Q: The target is a bacterial histidine phosphatase family protein: MKNIYFLRHAKSSWDDFALKDFDRPLSTRGIQDADLMGNYFRSKKIKLDLVFSSPSKRTSETLEHFFQLEMPNIEFEASLYHASLDEILSVIFGIPEDSKNVMVVGHNPSMHQITEYLSNKFINKYPTCCLAALTVDQDWSELSNGSADLVFIKKPSELR

The starting design is a 63-residue minibinder: QYSRPTREAVERYRRRFRGLLRYYGGNVPEAEADSAELIDRSDLSEELRAKLREVMRKYFASQ

The predicted pose of the binder on its target:
Amino acid sequence: MKNIYFLRHAKSSWDDFALKDFDRPLSTRGIQDADLMGNYFRSKKIKLDLVFSSPSKRTSETLEHFFQLEMPNIEFEASLYHASLDEILSVIFGIPEDSKNVMVVGHNPSMHQITEYLSNKFINKYPTCCLAALTVDQDWSELSNGSADLVFIKKPSELR
Amino acid sequence: QYSRPTREAVERYRRRFRGLLRYYGGNVPEAEADSAELIDRSDLSEELRAKLREVMRKYFASQ
Repeated sequence: MKNIYFLRHAKSSWDDFALKDFDRPLSTRGIQDADLMGNYFRSKKIKLDLVFSSPSKRTSETLEHFFQLEMPNIEFEASLYHASLDEILSVIFGIPEDSKNVMVVGHNPSMHQITEYLSNKFINKYPTCCLAALTVDQDWSELSNGSADLVFIKKPSELR
Repeated sequence: QYSRPTREAVERYRRRFRGLLRYYGGNVPEAEADSAELIDRSDLSEELRAKLREVMRKYFASQ
């Protein structure tokens, strides 16, 4: 049994309009939400084998506050920065088959799209710092539409 | 990090090529075009990207 988690970065700050999009940091609320969702995830007692993340500032800061003292093995993938659906799928197809618990951290709309695509479920909203969990019973390279089972979606607003 | 042995990168990208081909229903031109863009967008060295393009061409030529 394999598990894949999709995490949308936490809320970013617009306080410094001179920054490039890639360099925008988290807002104060975003930091609080990343911390909150990280505590929620730790309560599940899941050991992640591997994390793939967009290399942007806001995704990197989300990881920092989400994982805190329990940093997993993180691989930054340039293709996850504003990825299309097929770019996220290509990252998934490349996951080593002996990795059982994997997280992908990125941006909307693609985090929303990949979760709907793999689960074949309608998902109304996928706000910042939303975490989806899916189970997979096949090789990573064989995933397709509806091939994974949606276990939960958790939003920061549900935990505040 | 993408500072990995060349063999590991080649194996990873072969899995990506195979998955994309399946995703595109066996359409080699579409899968190859996406695979090429994936390599081009990577943070890998130009030497490794060139190797991956050779691996990509051989893979899709055999399909």

How does it sit?

A: Mostly on its first helix. Binder R12 and R15 lie against target G94, binder R16 pairs with target E77, and binder L20 and Y23 cover a patch around target F93. From the second helix, R41 pairs with target E87. All structures and binding outcomes here are predictions, with no measurements behind them.

Q: True or false: the R15D variant binds less tightly than the starting design.

A: True, far less tightly in the prediction. Binder R15 rests on target G94 and hydrogen-bonds to its backbone. Aspartate is shorter and cannot donate that bond, which may explain why the variant has no reliable placement.

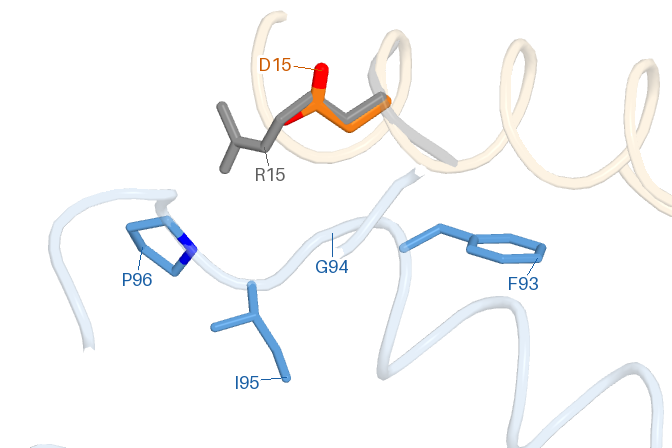
R15D overlaid on the earlier pose, with the old side chain gray, the new one orange, and target F93, G94, I95 and P96 blue. Here and below, any dashes link polar atoms that lie close in one sampled model; the description keeps to bonds found in a majority of the models.

Q: Does R18Q impair binding?

A: No, predicted binding is left intact. The first-helix arginine hydrogen-bonds to target S141, whereas glutamine only grazes it, so that bond seems dispensable. With nothing gained, the starting design remains the parent sequence.

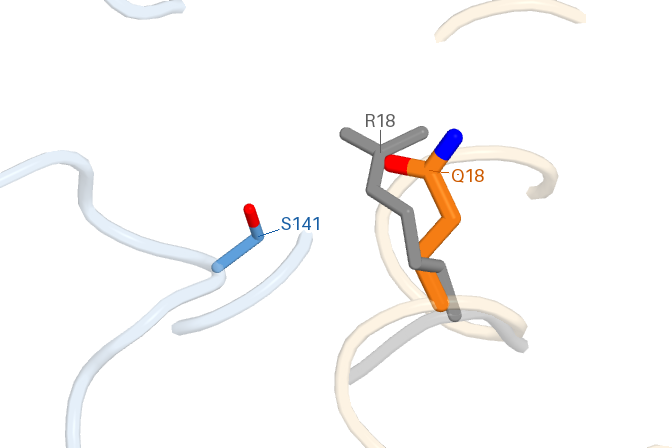
R18Q beside target S141.

Q: Do the L38A variant and the parent sequence bind about equally?

A: No, the variant is predicted to bind better and becomes the parent sequence. Leucine on the second helix presses against target S90, while alanine just brushes it. The smaller side chain may let the helices settle more comfortably.

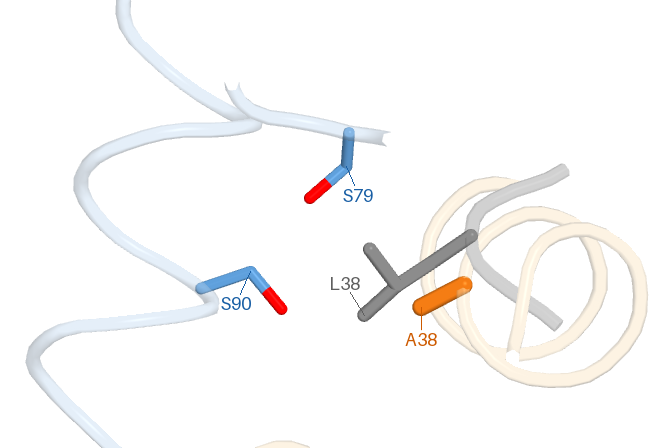
L38A near target S79 and S90.

Q: Does R16Q bind less tightly than this new parent?

A: Yes, predicted binding is far weaker. Binder R16 forms a salt bridge with target E77, hydrogen-bonds to the backbone of target S90, and lies against S90 and V91. Glutamine lacks the charge and some of the reach, and no dependable pose emerges.

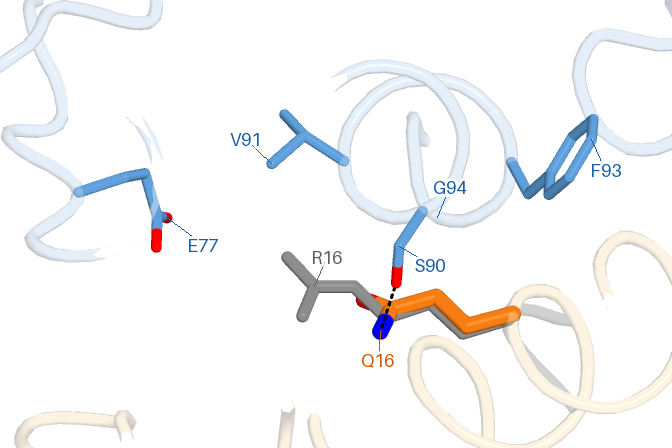
R16Q with target E77, S90 and V91.

Q: Does R16S impair binding?

A: Yes, modelled binding is impaired. Serine keeps the backbone bond to target S90 but loses the salt bridge and packing, and binder Y23 loses its contact with target D86. The hydrogen bond alone apparently cannot replace arginine.

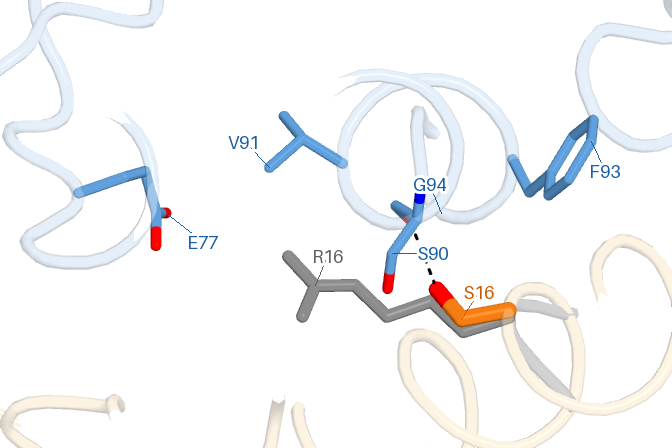
R16S with target E77, S90 and V91.

Q: Claim: R12A with K58A binds about as well as the parent sequence. True or false?

A: False; it is predicted to bind far better, and both mutations carry forward. Binder A12 still rests on target G94, and the salt bridge to target E75 passes from binder R12 to R4. Position 58, on the third helix, has no lasting target contact either way. Alanine may fit more easily against the glycine, but neither mutation can be credited alone.

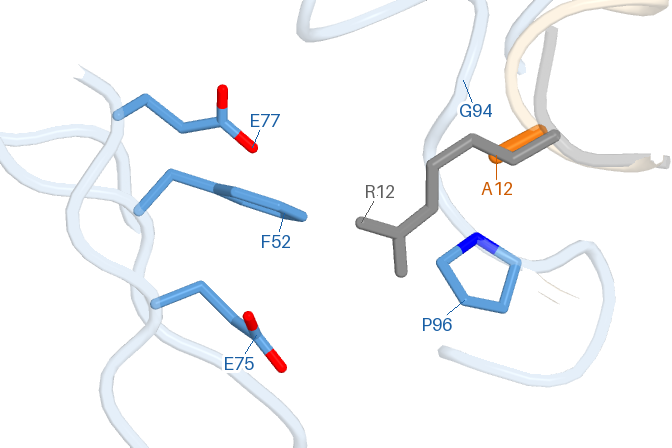
R12A near target E75, E77 and G94.

Q: True or false: Y2L with R18K binds less tightly than that parent.

A: False; computed binding is roughly equal, and the parent stays. Binder position 2, in a loop, makes no persistent contact before or after. K18 skims target S141 and E142, where arginine skimmed only S141. Binder R4 loses its bridge to target E75, at little apparent cost.

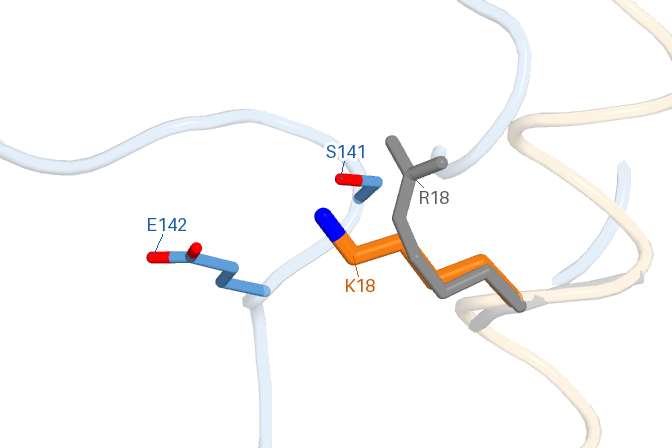
R18K beside target S141 and E142.

Q: Does R18K with E37A impair binding?

A: Yes, in the prediction it does. K18 makes the same light contacts, second-helix position 37 holds no steady contact either way, and binder R16 gains a hydrogen bond to target S90. These contacts do not explain the decline.

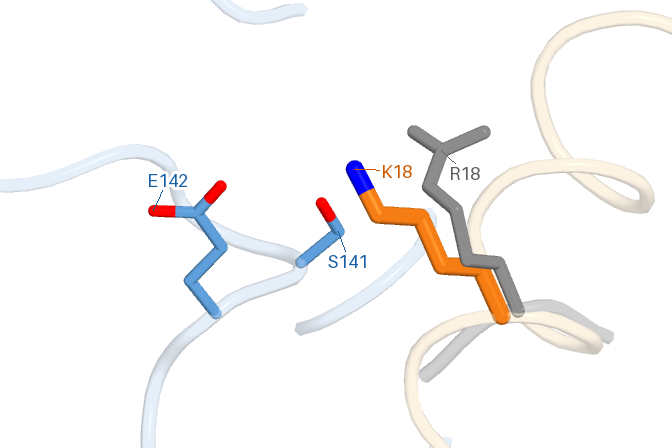
R18K with target S141 and E142.

Q: Is R18L with A38G about equal to the parent sequence?

A: No, it is predicted to bind far worse. The two positions lose their light touches on target S141 and S90, and the binder shifts. Some contacts form, including a hydrogen bond from binder Y24 to target D86, but binder R15 and R16 stop packing against target G94 and V91, respectively. Glycine may loosen the second helix, though its effect is not isolated.

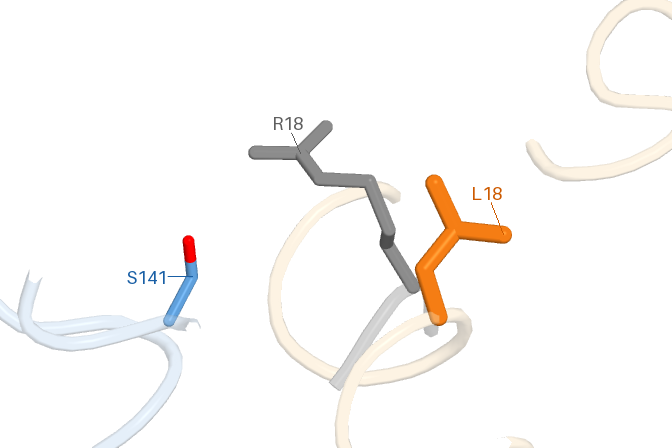
R18L near target S141.

Q: Does the L20Q variant bind less tightly?

A: Yes, far less tightly by prediction, with no convincing pose. Binder L20 lies against target S90 and F93, and a polar amide is probably a poor substitute for leucine beside that aromatic ring.

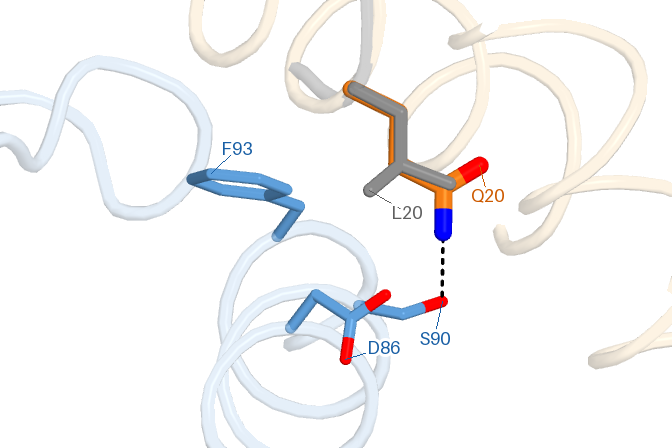
L20Q with target D86, S90 and F93.

Q: Does R15Y with L20F impair binding?

A: Yes, predicted binding falls sharply, and the binder has no settled position. Tyrosine may miss arginine's backbone bond to target G94, and phenylalanine may crowd target S90 and F93. Either or both could be responsible.

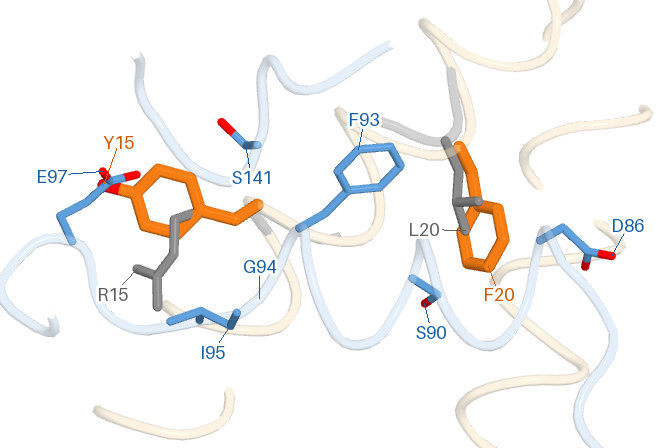
R15Y and L20F overlaid on the earlier pose, near target S90, F93 and G94.

Q: Claim: A12R with R16Y binds about as well as the parent. True or false?

A: False; it is modelled as far worse, without a trustworthy pose. Arginine restores bulk beside target G94, while tyrosine removes the charge that pairs with target E77. That fits the other losses at binder position 16, though A12R may contribute.

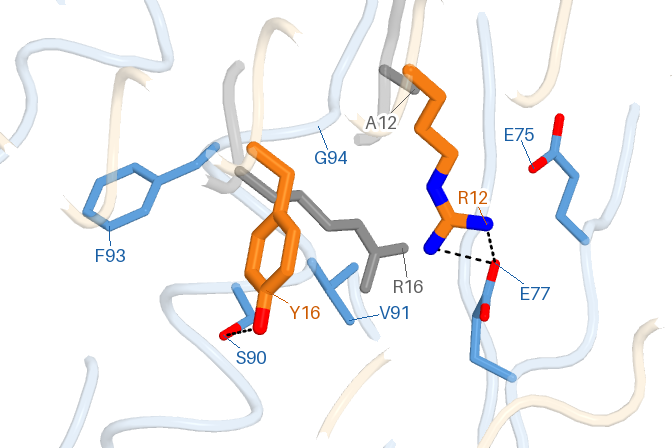
R16Y and A12R near target E75, E77, S90 and G94.

Q: True or false: E32R with M56A binds less tightly.

A: True, and the predicted loss is large. These positions, on the second and third helices, have no stable target contact before or after. Yet binder R16 loses its packing with target V91, and binder R22 with target E142. A disturbance of the binder's own fold is possible, but the contacts leave the cause open.

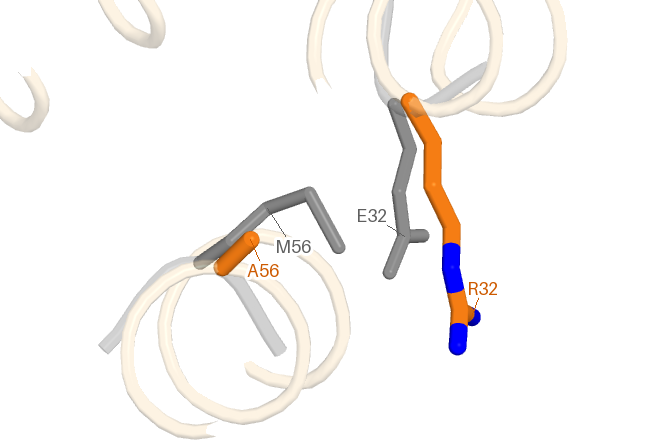
E32R and M56A, with no target residue near enough to draw.

Q: Does L20K with A38S impair binding?

A: Yes, severely, according to the prediction. The binder sits differently, with K20 against target E75 and S38 hydrogen-bonded to target D86, whereas both positions previously met target S90. Lysine's charge probably suits the patch at target F93 poorly.

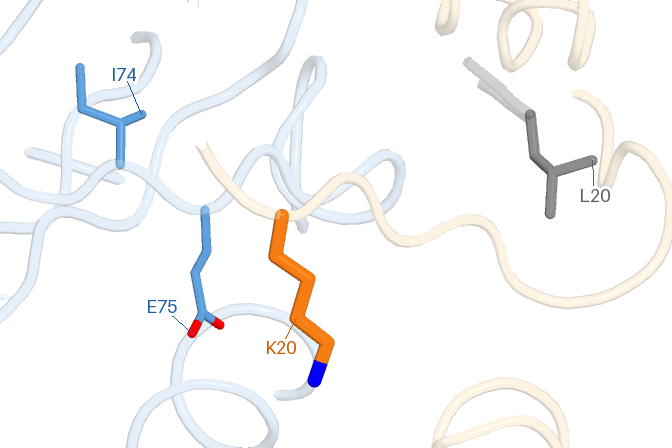
L20K near target I74 and E75, with the old binder overlaid on the new pose.

Q: Do G19R with L20I and the parent sequence bind about equally?

A: No, the variant is expected to bind far worse, and its placement is uncertain. Binder G19 lightly touches target F93 and S141, so arginine may lack room. Isoleucine branches closer to the backbone than leucine and may fit target S90 and F93 less well. The two effects cannot be separated.

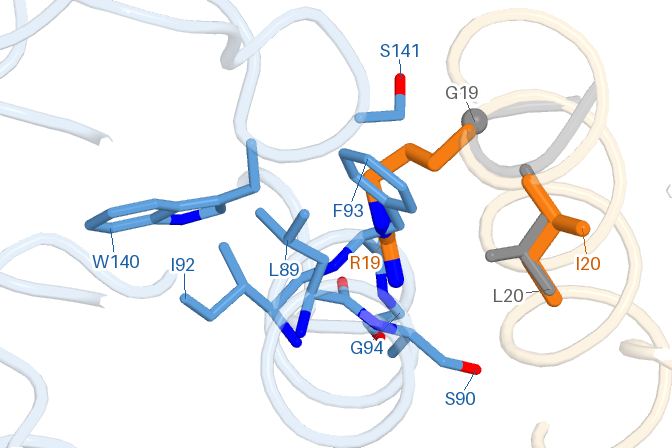
L20I and G19R overlaid on the earlier pose, near target S90, F93 and S141.

Q: Does A38G with R41Q bind less tightly?

A: Yes, computed binding is far weaker. Binder R41 bridges to target E87, lies against target S79, and hydrogen-bonds to the backbones of target A78 and Y81. Glutamine keeps none of this, glycine loses the touch on target S90, and the binder shifts. Both variants containing A38G shift, so R41Q may not be the sole cause.

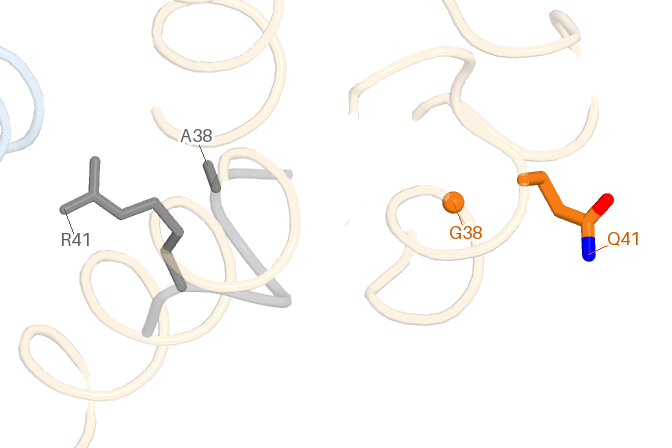
R41Q and A38G, with the old binder overlaid on the new pose and no target residue near enough to draw.

Q: Does R18K with D34A impair binding?

A: No, it improves predicted binding, and both mutations are kept. Binder D34, on the second helix, puts a negative charge near target D86, and alanine removes it while just touching that residue. K18 brushes target E142 instead of S141, and binder R16 and Y24 gain hydrogen bonds to target S90 and D86, respectively. Relief of repulsion is a plausible reason, since earlier variants with R18K show no gain, but D34A is not tested alone.

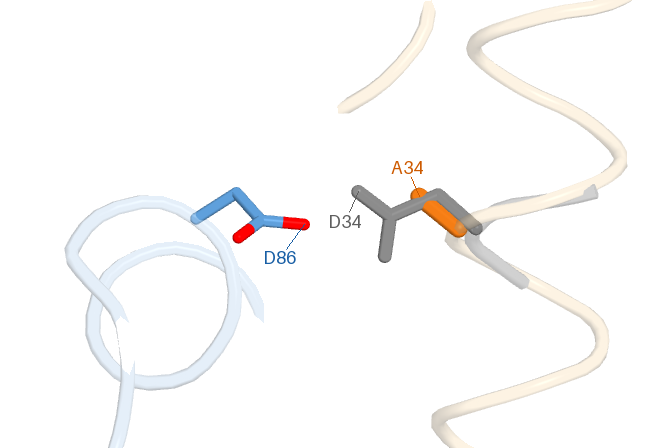
D34A beside target D86.

Q: Which design is best overall?

A: The one carrying R12A, R18K, D34A, L38A and K58A, which is predicted to bind far better than the start, with a confidently modelled interface: QYSRPTREAVEAYRRRFKGLLRYYGGNVPEAEAASAEAIDRSDLSEELRAKLREVMRAYFASQ

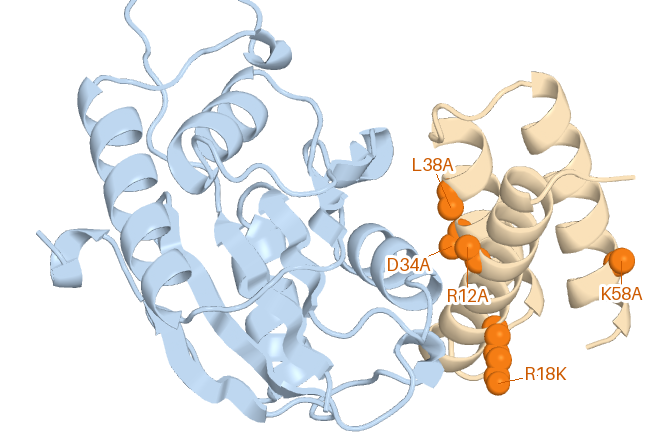
The final complex, with the target pale blue, the binder pale orange, and side chains that differ from the start as orange spheres.

Q: What does this target want from a binder?

A: The predictions favor a first helix with arginine at 15 for the backbone of target G94, arginine at 16 for target E77 and S90, and leucine at 20 against target F93. In the modelled interface, binder Y23 also covers target L89 and Y117, binder Y24 bonds to target D86, and binder R41 pairs with target E87.

Around that core, they favor alanine at binder position 38 and, on the evidence of paired mutations, at 12 and 34, while 18 tolerates glutamine or lysine. They argue against losing either key first-helix arginine or making position 20 polar. Less certainly, they disfavor bulk at 19, reshaping L20, glycine at 38, and an acidic side chain facing target D86.